# Mutating a minibinder against a Cohaesibacter DUF4376 protein

The target is a DUF4376 domain-containing protein from Cohaesibacter, possibly just one domain of it.

Target sequence: MTITVDLSQLVTAETKASTALEAAKAKALATVTDQISAARGVLMTDLIGQEMIYLAKEQEAKDWQASESPDLADFPLMFAEVGITASTADELATVWLTMANQWRQTAASLEAIRLKSKSDIKSAASAEAVQSVVDAIEWPA

Starting binder, 64 residues: SSEVFQRLVRKTARKIRAALRVYERRVAAAGGDPTEPKRRRDRRLRELGREFRRDLRENGLSPL

A model of the two together, with the target as the first chain:
Amino acid sequence: MTITVDLSQLVTAETKASTALEAAKAKALATVTDQISAARGVLMTDLIGQEMIYLAKEQEAKDWQASESPDLADFPLMFAEVGITASTADELATVWLTMANQWRQTAASLEAIRLKSKSDIKSAASAEAVQSVVDAIEWPA
Amino acid sequence: SSEVFQRLVRKTARKIRAALRVYERRVAAAGGDPTEPKRRRDRRLRELGREFRRDLRENGLSPL
């Protein structure tokens, strides 16, 4: 039994599947970007202007702990906040470094999710697999 | 304190995920027009941000 296949119909079906896959990937990448941006806005808050102050506080705390005989006069942010957030400069430095580490871990978690999701989307072999990546994003847990 | 911080992050992240799913459904219901769904989503996300910061403060974990 000889079966004749219309090659133009096969090429058309393959083209439709490839076009659908690329469209699904583009949409999924946009969704991931938007979701991560939203998560950063909520969890990292409005840090753009405040980020410079947070980095300066972290640096003062590191320098304080590394110094043999630190003088508060050399640490303007610590000098301004001692007696408010913590009773002593040593305690304040510990508070600042603990919080800085926790914020850094949250930022790293979101970045890892972003990178992993984009990689999985690019590697997906079907539109269904692409959608599964988006649905299965492992948010910070 | 690290465990409390992580718990608050996870709690808030689940709520963010839910808000994003509502957003996607509303865009679809609006024929793909994101204008009004985006306004509602952004309002909800601001509420979640305020809630998260309040939870941090109540647990002694307020920002630097």

The site includes a helical stretch of the target carrying Q35, A38, A39, V42 and L43, another carrying M99, Q102 and W103, and the terminal loop around W139. The binder meets it with two helices and a loop.

All structures and binding outcomes here are predictions, with no experiments behind them. Each step is compared with the template, the best design so far.

## R17K and E24D

Q: In binder helix 1, R17 rests against target W139 and E24 grazes target T31. Do R17K and E24D weaken the interaction?

A: No, the predicted interaction is essentially unaffected, and the template stays. K17 only brushes target D135, I137 and W139, while D24 has no steady partner. Both keep their charge, which may soften the change.

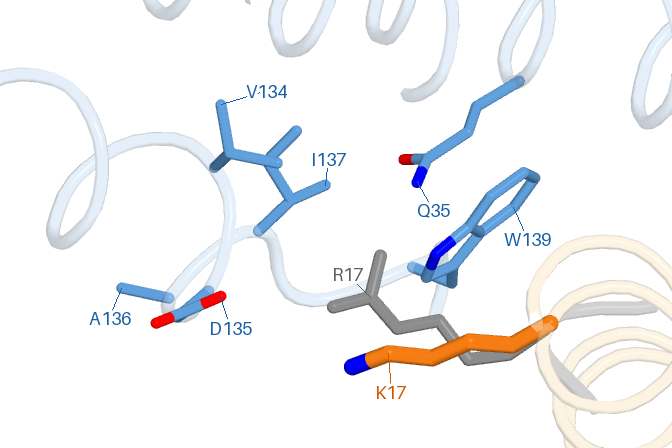
R17K near target I137 and W139, with the old side chain gray, the new one orange and target residues blue. Here and below, any dashes link polar atoms that lie close in one sampled model; the text goes by what most predictions agree on, which may be fewer bonds.

## I16V

Q: Helix 1's I16 touches target A39, V42 and L43. Is I16V better, worse or equivalent?

A: Equivalent in the model, so I16 stays. Valine meets target A38 and V42, apparently covering enough of this nonpolar patch despite being smaller.

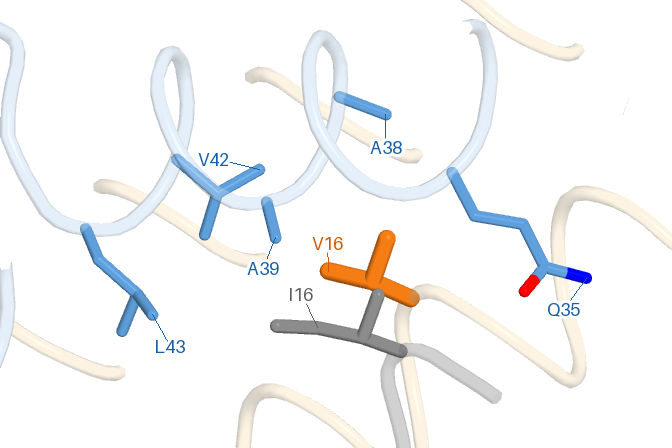
I16V beside target A38, A39, V42 and L43.

## L45M

Q: Helix 2's L45 lies against target A38 and V42. Does L45M make association less stable?

A: No, predicted stability is about the same, and L45 stays. Methionine, similarly sized and hydrophobic, reaches the same partners.

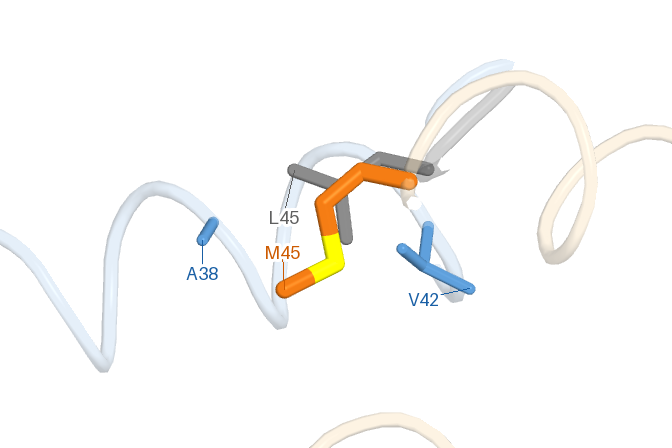
L45M beside target A38 and V42.

## L20A

Q: Helix 1's L20 contacts target Q35. Does L20A weaken the interaction?

A: Yes, the predicted interaction weakens, and the mutation is dropped. Alanine still touches Q35, but its lone methyl probably covers too little surface.

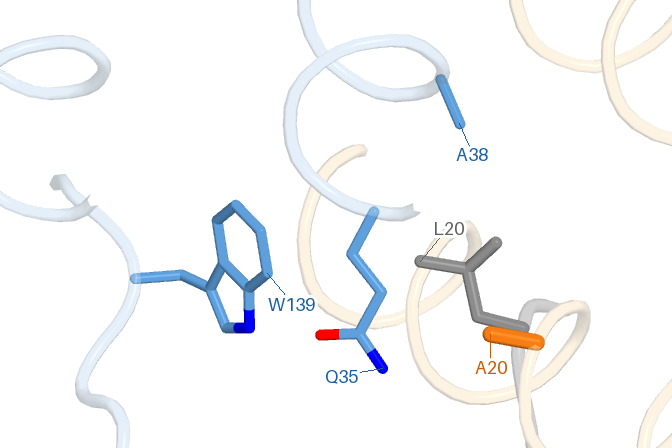
L20A near target Q35 and A38.

## L20F and G49S

Q: Binder L20 contacts target Q35, and helix 2's G49 skims target V42. How do L20F and G49S compare with the template?

A: They make a better predicted binder, which becomes the template. F20 spreads over target D34, Q35 and A38, while S49 settles against V42. Both may fill empty space, but their contributions cannot be separated.

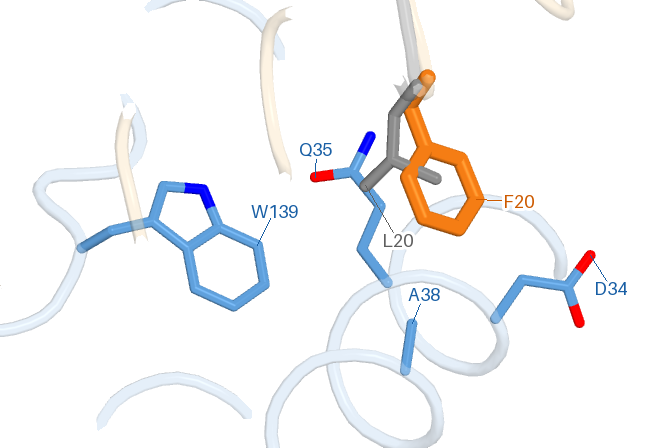
L20F beside target D34, Q35 and A38.

## L45A and L64F

Q: Binder L45 touches target A38 and V42, and the loop's L64 touches target M44, Q102 and W103. Do L45A and L64F destabilize association?

A: Yes, predicted association becomes less stable, and both are dropped. A45 hardly reaches V42, and F64 moves to target Y54. Lost hydrophobic cover, the displaced loop or both could be responsible.

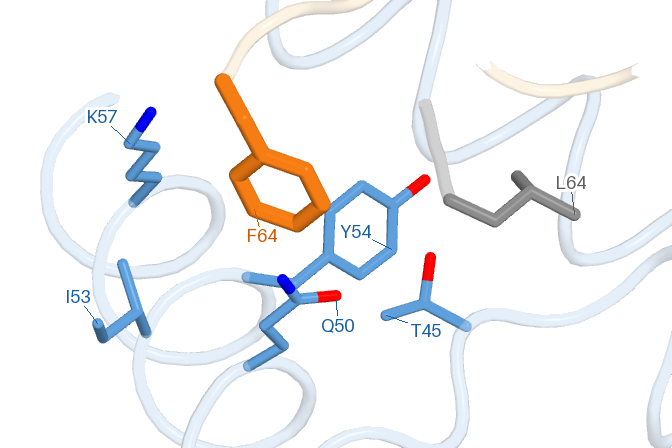
L64F near target Q50 and Y54, with the old binder laid onto the new pose.

## F5I and V9F

Q: In helix 1, F5 contacts target Q102, and V9 contacts target L43 and P140. Do F5I and V9F weaken the interaction?

A: Yes, the predicted interaction is far weaker, and the template stays. The variant cannot be placed reliably, so contacts offer no explanation. Losing one ring or crowding in another might spoil the fit.

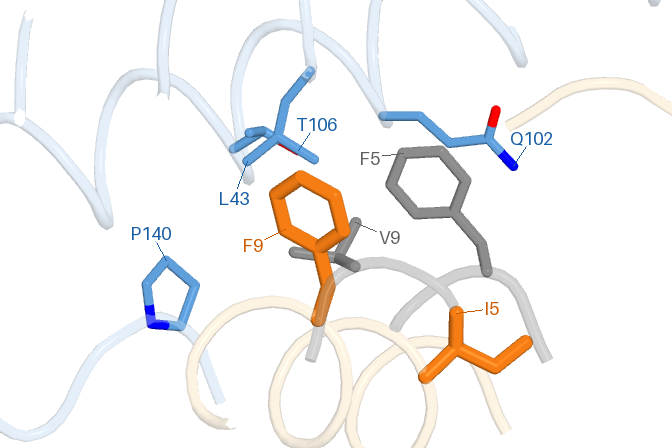
F5I and V9F near target L43, Q102 and P140, with the variant laid onto the earlier pose.

## S2L and F52Q

Q: Helix 1's S2 grazes target Q105, and helix 2's F52 leans on target L43. Is S2L with F52Q better, worse or equivalent?

A: Far worse by prediction, and both are dropped. The binding arrangement is uncertain. A polar amide plausibly suits L43 poorly, though S2L may also contribute.

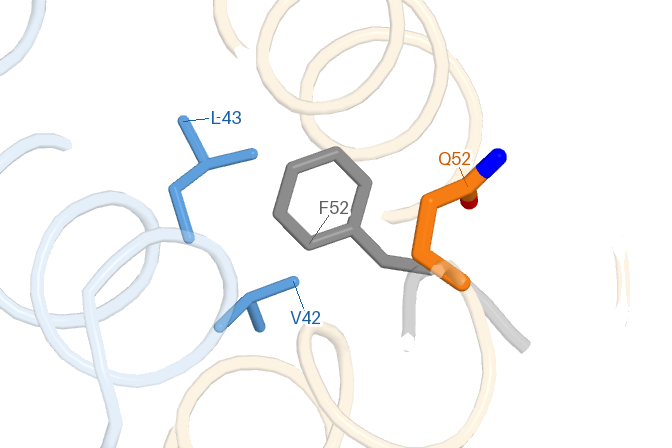
F52Q near target V42 and L43, with the variant laid onto the earlier pose.

## R17Y

Q: Binder R17 now hydrogen-bonds to the backbone of target I137 and touches W139. Does R17Y make association less stable?

A: Yes, computed stability falls, so R17 stays. Tyrosine lies against target I137 and E138, losing the hydrogen bond and the W139 contact. A long, flexible, positive side chain may fit here better.

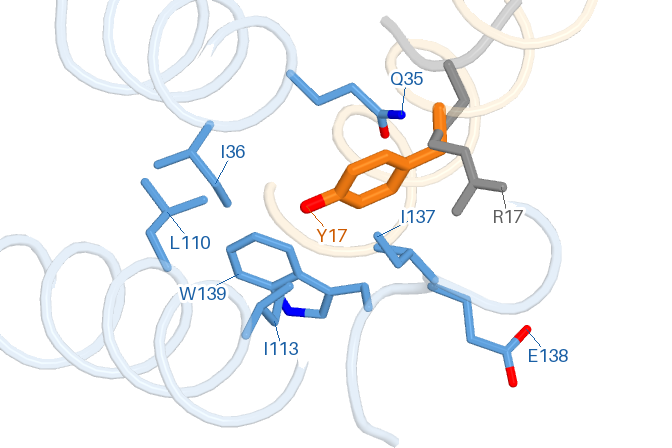
R17Y near target I137, E138 and W139.

## S62P

Q: S62, in the binder's loop, touches target M99. Does S62P weaken the interaction?

A: No, the predicted interaction tightens, and this becomes the template. Proline contacts target V95 as well as M99, and binder R53 gains a hydrogen bond to target V42's backbone. A less polar residue probably suits this patch, and proline may also steady the loop.

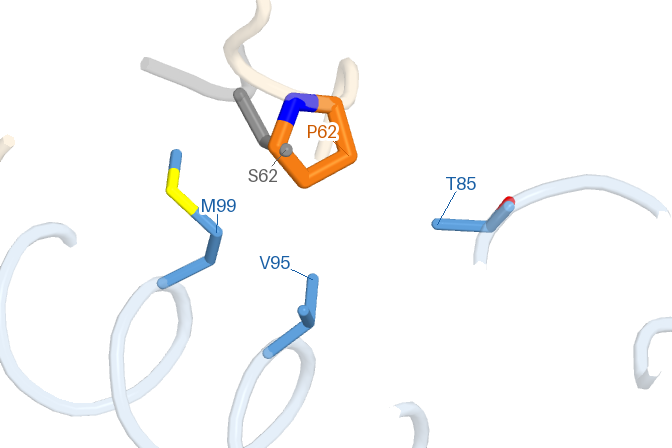
S62P beside target V95 and M99.

## A13M

Q: Helix 1's A13 touches target P140. Is A13M better, worse or equivalent?

A: A better binder in the model, and the new template. Methionine reaches target A39, L43, W139 and P140, likely filling a hydrophobic hollow that alanine leaves open. Hydrogen bonds also appear from binder Q6 to target T106 and binder R17 to target Q35.

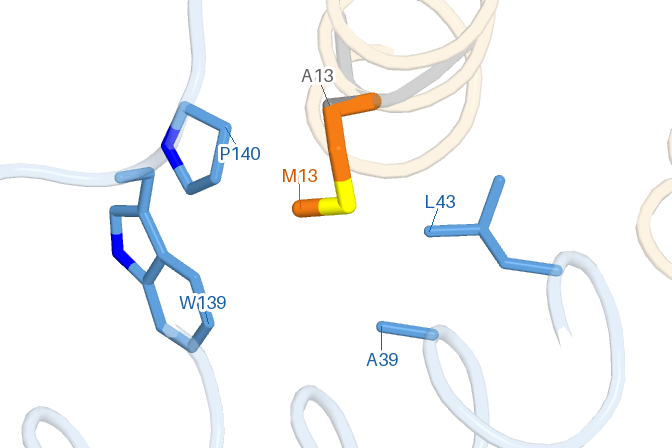
A13M among target A39, L43, W139 and P140.

## I16L and R17N

Q: Binder I16 contacts target A39 and V42, while R17 bonds to target Q35 and touches W139. Do I16L and R17N destabilize association?

A: Yes, predicted association becomes far less stable, and both are dropped. L16 keeps those partners and adds target A38, but N17 loses the hydrogen bond and scarcely reaches W139. Asparagine's short reach is the likelier cause, though neither mutation is tested alone.

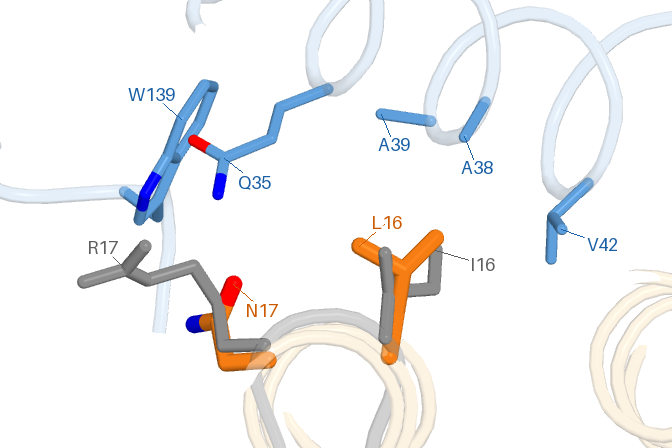
I16L and R17N near target Q35, A39, V42 and W139.

## P62I

Q: Binder P62 sits against target V95 and M99. Does P62I weaken the interaction?

A: No, the modelled interaction is essentially unaffected, and P62 stays. Isoleucine only brushes target Y54, and binder L64 loses target Y54 and W103, while binder L56 picks up W103. The contacts don't clearly explain the tie, but proline seems not to be essential.

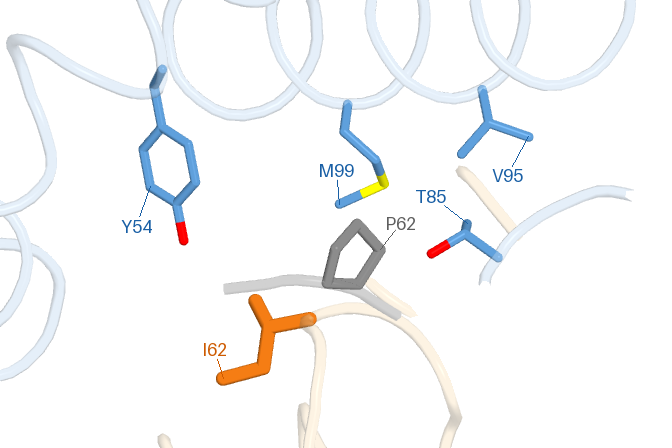
P62I near target Y54, V95 and M99.

## F20Q

Q: Binder F20 covers target D34, Q35 and A38. Is F20Q better, worse or equivalent?

A: Equivalent by prediction, so F20 stays. Glutamine hydrogen-bonds to D34 and still touches Q35. On this partly polar surface, a hydrogen bond may substitute for the ring's coverage.

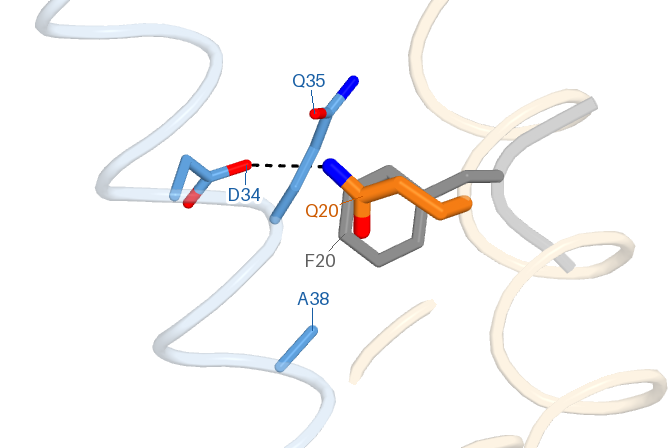
F20Q beside target D34, Q35 and A38.

## L64Y

Q: Binder L64 now contacts target Y54 and W103. Does L64Y make association less stable?

A: No, computed stability is about the same, and L64 stays. Tyrosine keeps both partners and adds target M99, suggesting room for a ring but little benefit.

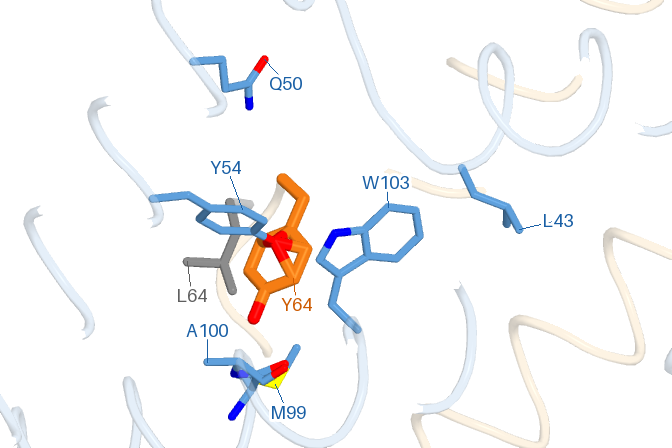
L64Y among target Y54, M99 and W103.

## F52W

Q: Binder F52 touches target L43 and W103. Does F52W weaken the interaction?

A: No, the predicted interaction hardly changes, and F52 stays. Tryptophan keeps L43 and hydrogen-bonds to its backbone, but loses W103. The gain and loss may cancel.

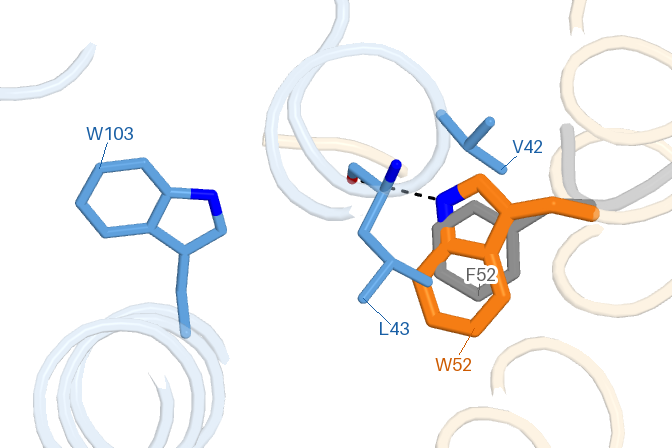
F52W near target L43 and W103.

## T12I

Q: Helix 1's T12 rests on target L43. Is T12I better, worse or equivalent?

A: Equivalent in the model, so T12 stays. Isoleucine contacts L43 while binder M13 loses it, perhaps just trading one hydrophobic contact for another.

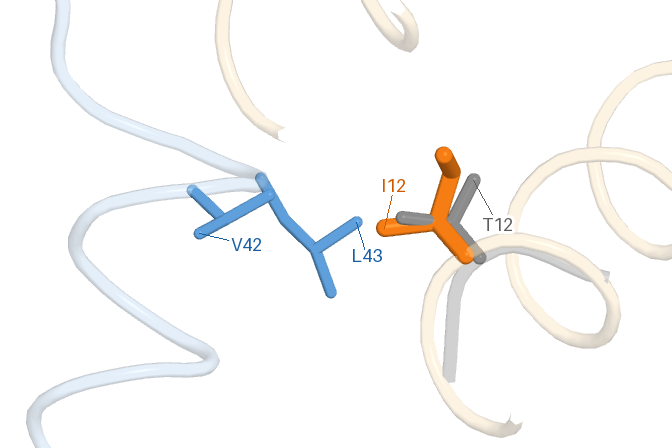
T12I beside target V42 and L43.

## F20M and E24T

Q: Binder F20 covers target D34, Q35 and A38, and E24 skims target T31. Do F20M and E24T destabilize association?

A: No, predicted stability is about the same, and the template stays. M20 keeps phenylalanine's partners, while T24 has no lasting contact. Reach seems to matter more than aromaticity at position 20.

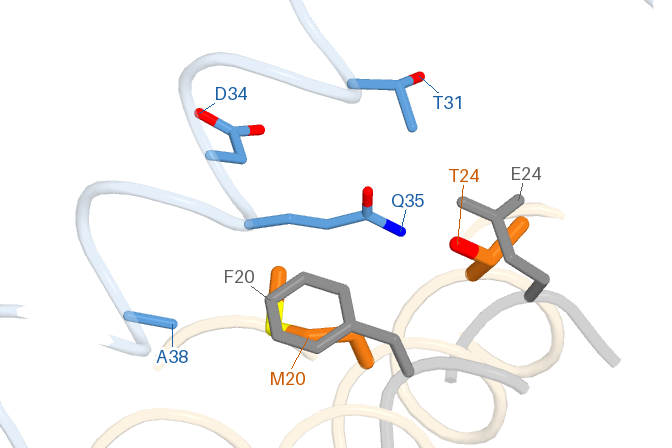
F20M and E24T near target T31, D34, Q35 and A38.

## S2P

Q: Binder S2 now touches and hydrogen-bonds to target Q102. Does S2P weaken the interaction?

A: No, the predicted interaction is essentially unaffected, and S2 stays. Proline gives up the bond but contacts target T98 and Q102, which may compensate.

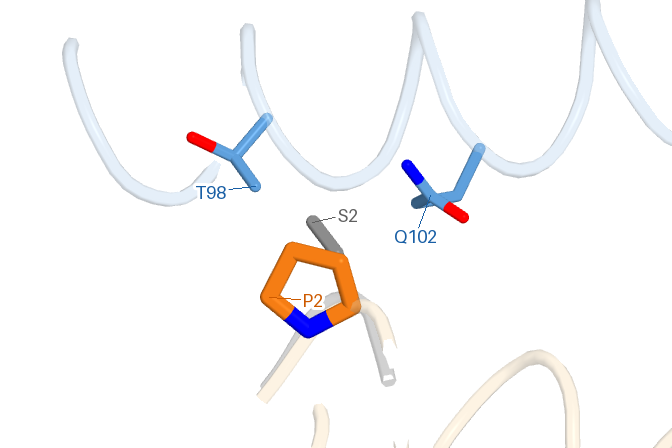
S2P beside target T98 and Q102.

## What this target wants

The best design carries A13M, L20F, G49S and S62P. It is predicted to bind far better than the start, with a confidently modelled interface.

Final sequence: SSEVFQRLVRKTMRKIRAAFRVYERRVAAAGGDPTEPKRRRDRRLRELSREFRRDLRENGLPPL

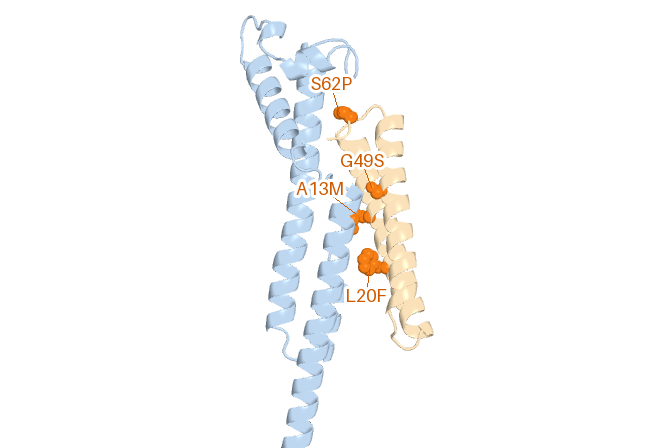
The final complex, with the target pale blue, the binder pale orange and side chains that differ from the start as orange spheres.

The predictions favor hydrophobic cover over target A38, A39, V42 and L43, supplied by binder M13, I16, L45 and an aromatic residue at 52. Methionine at 13 also reaches the target's terminal loop. Around target M99 and W103, they favor binder F5, proline or isoleucine at 62, and leucine or tyrosine at 64.

At the more polar edge, binder position 17 does best with a long, positive side chain. Position 20 needs reach, whether from phenylalanine, methionine or glutamine, and serine at 49 accompanies a predicted gain.

The predictions argue against alanine at 20 and tyrosine at 17. They also disfavor L45A with L64F and, much more strongly, F5I with V9F, S2L with F52Q, and I16L with R17N, although no member of these pairs can be blamed alone.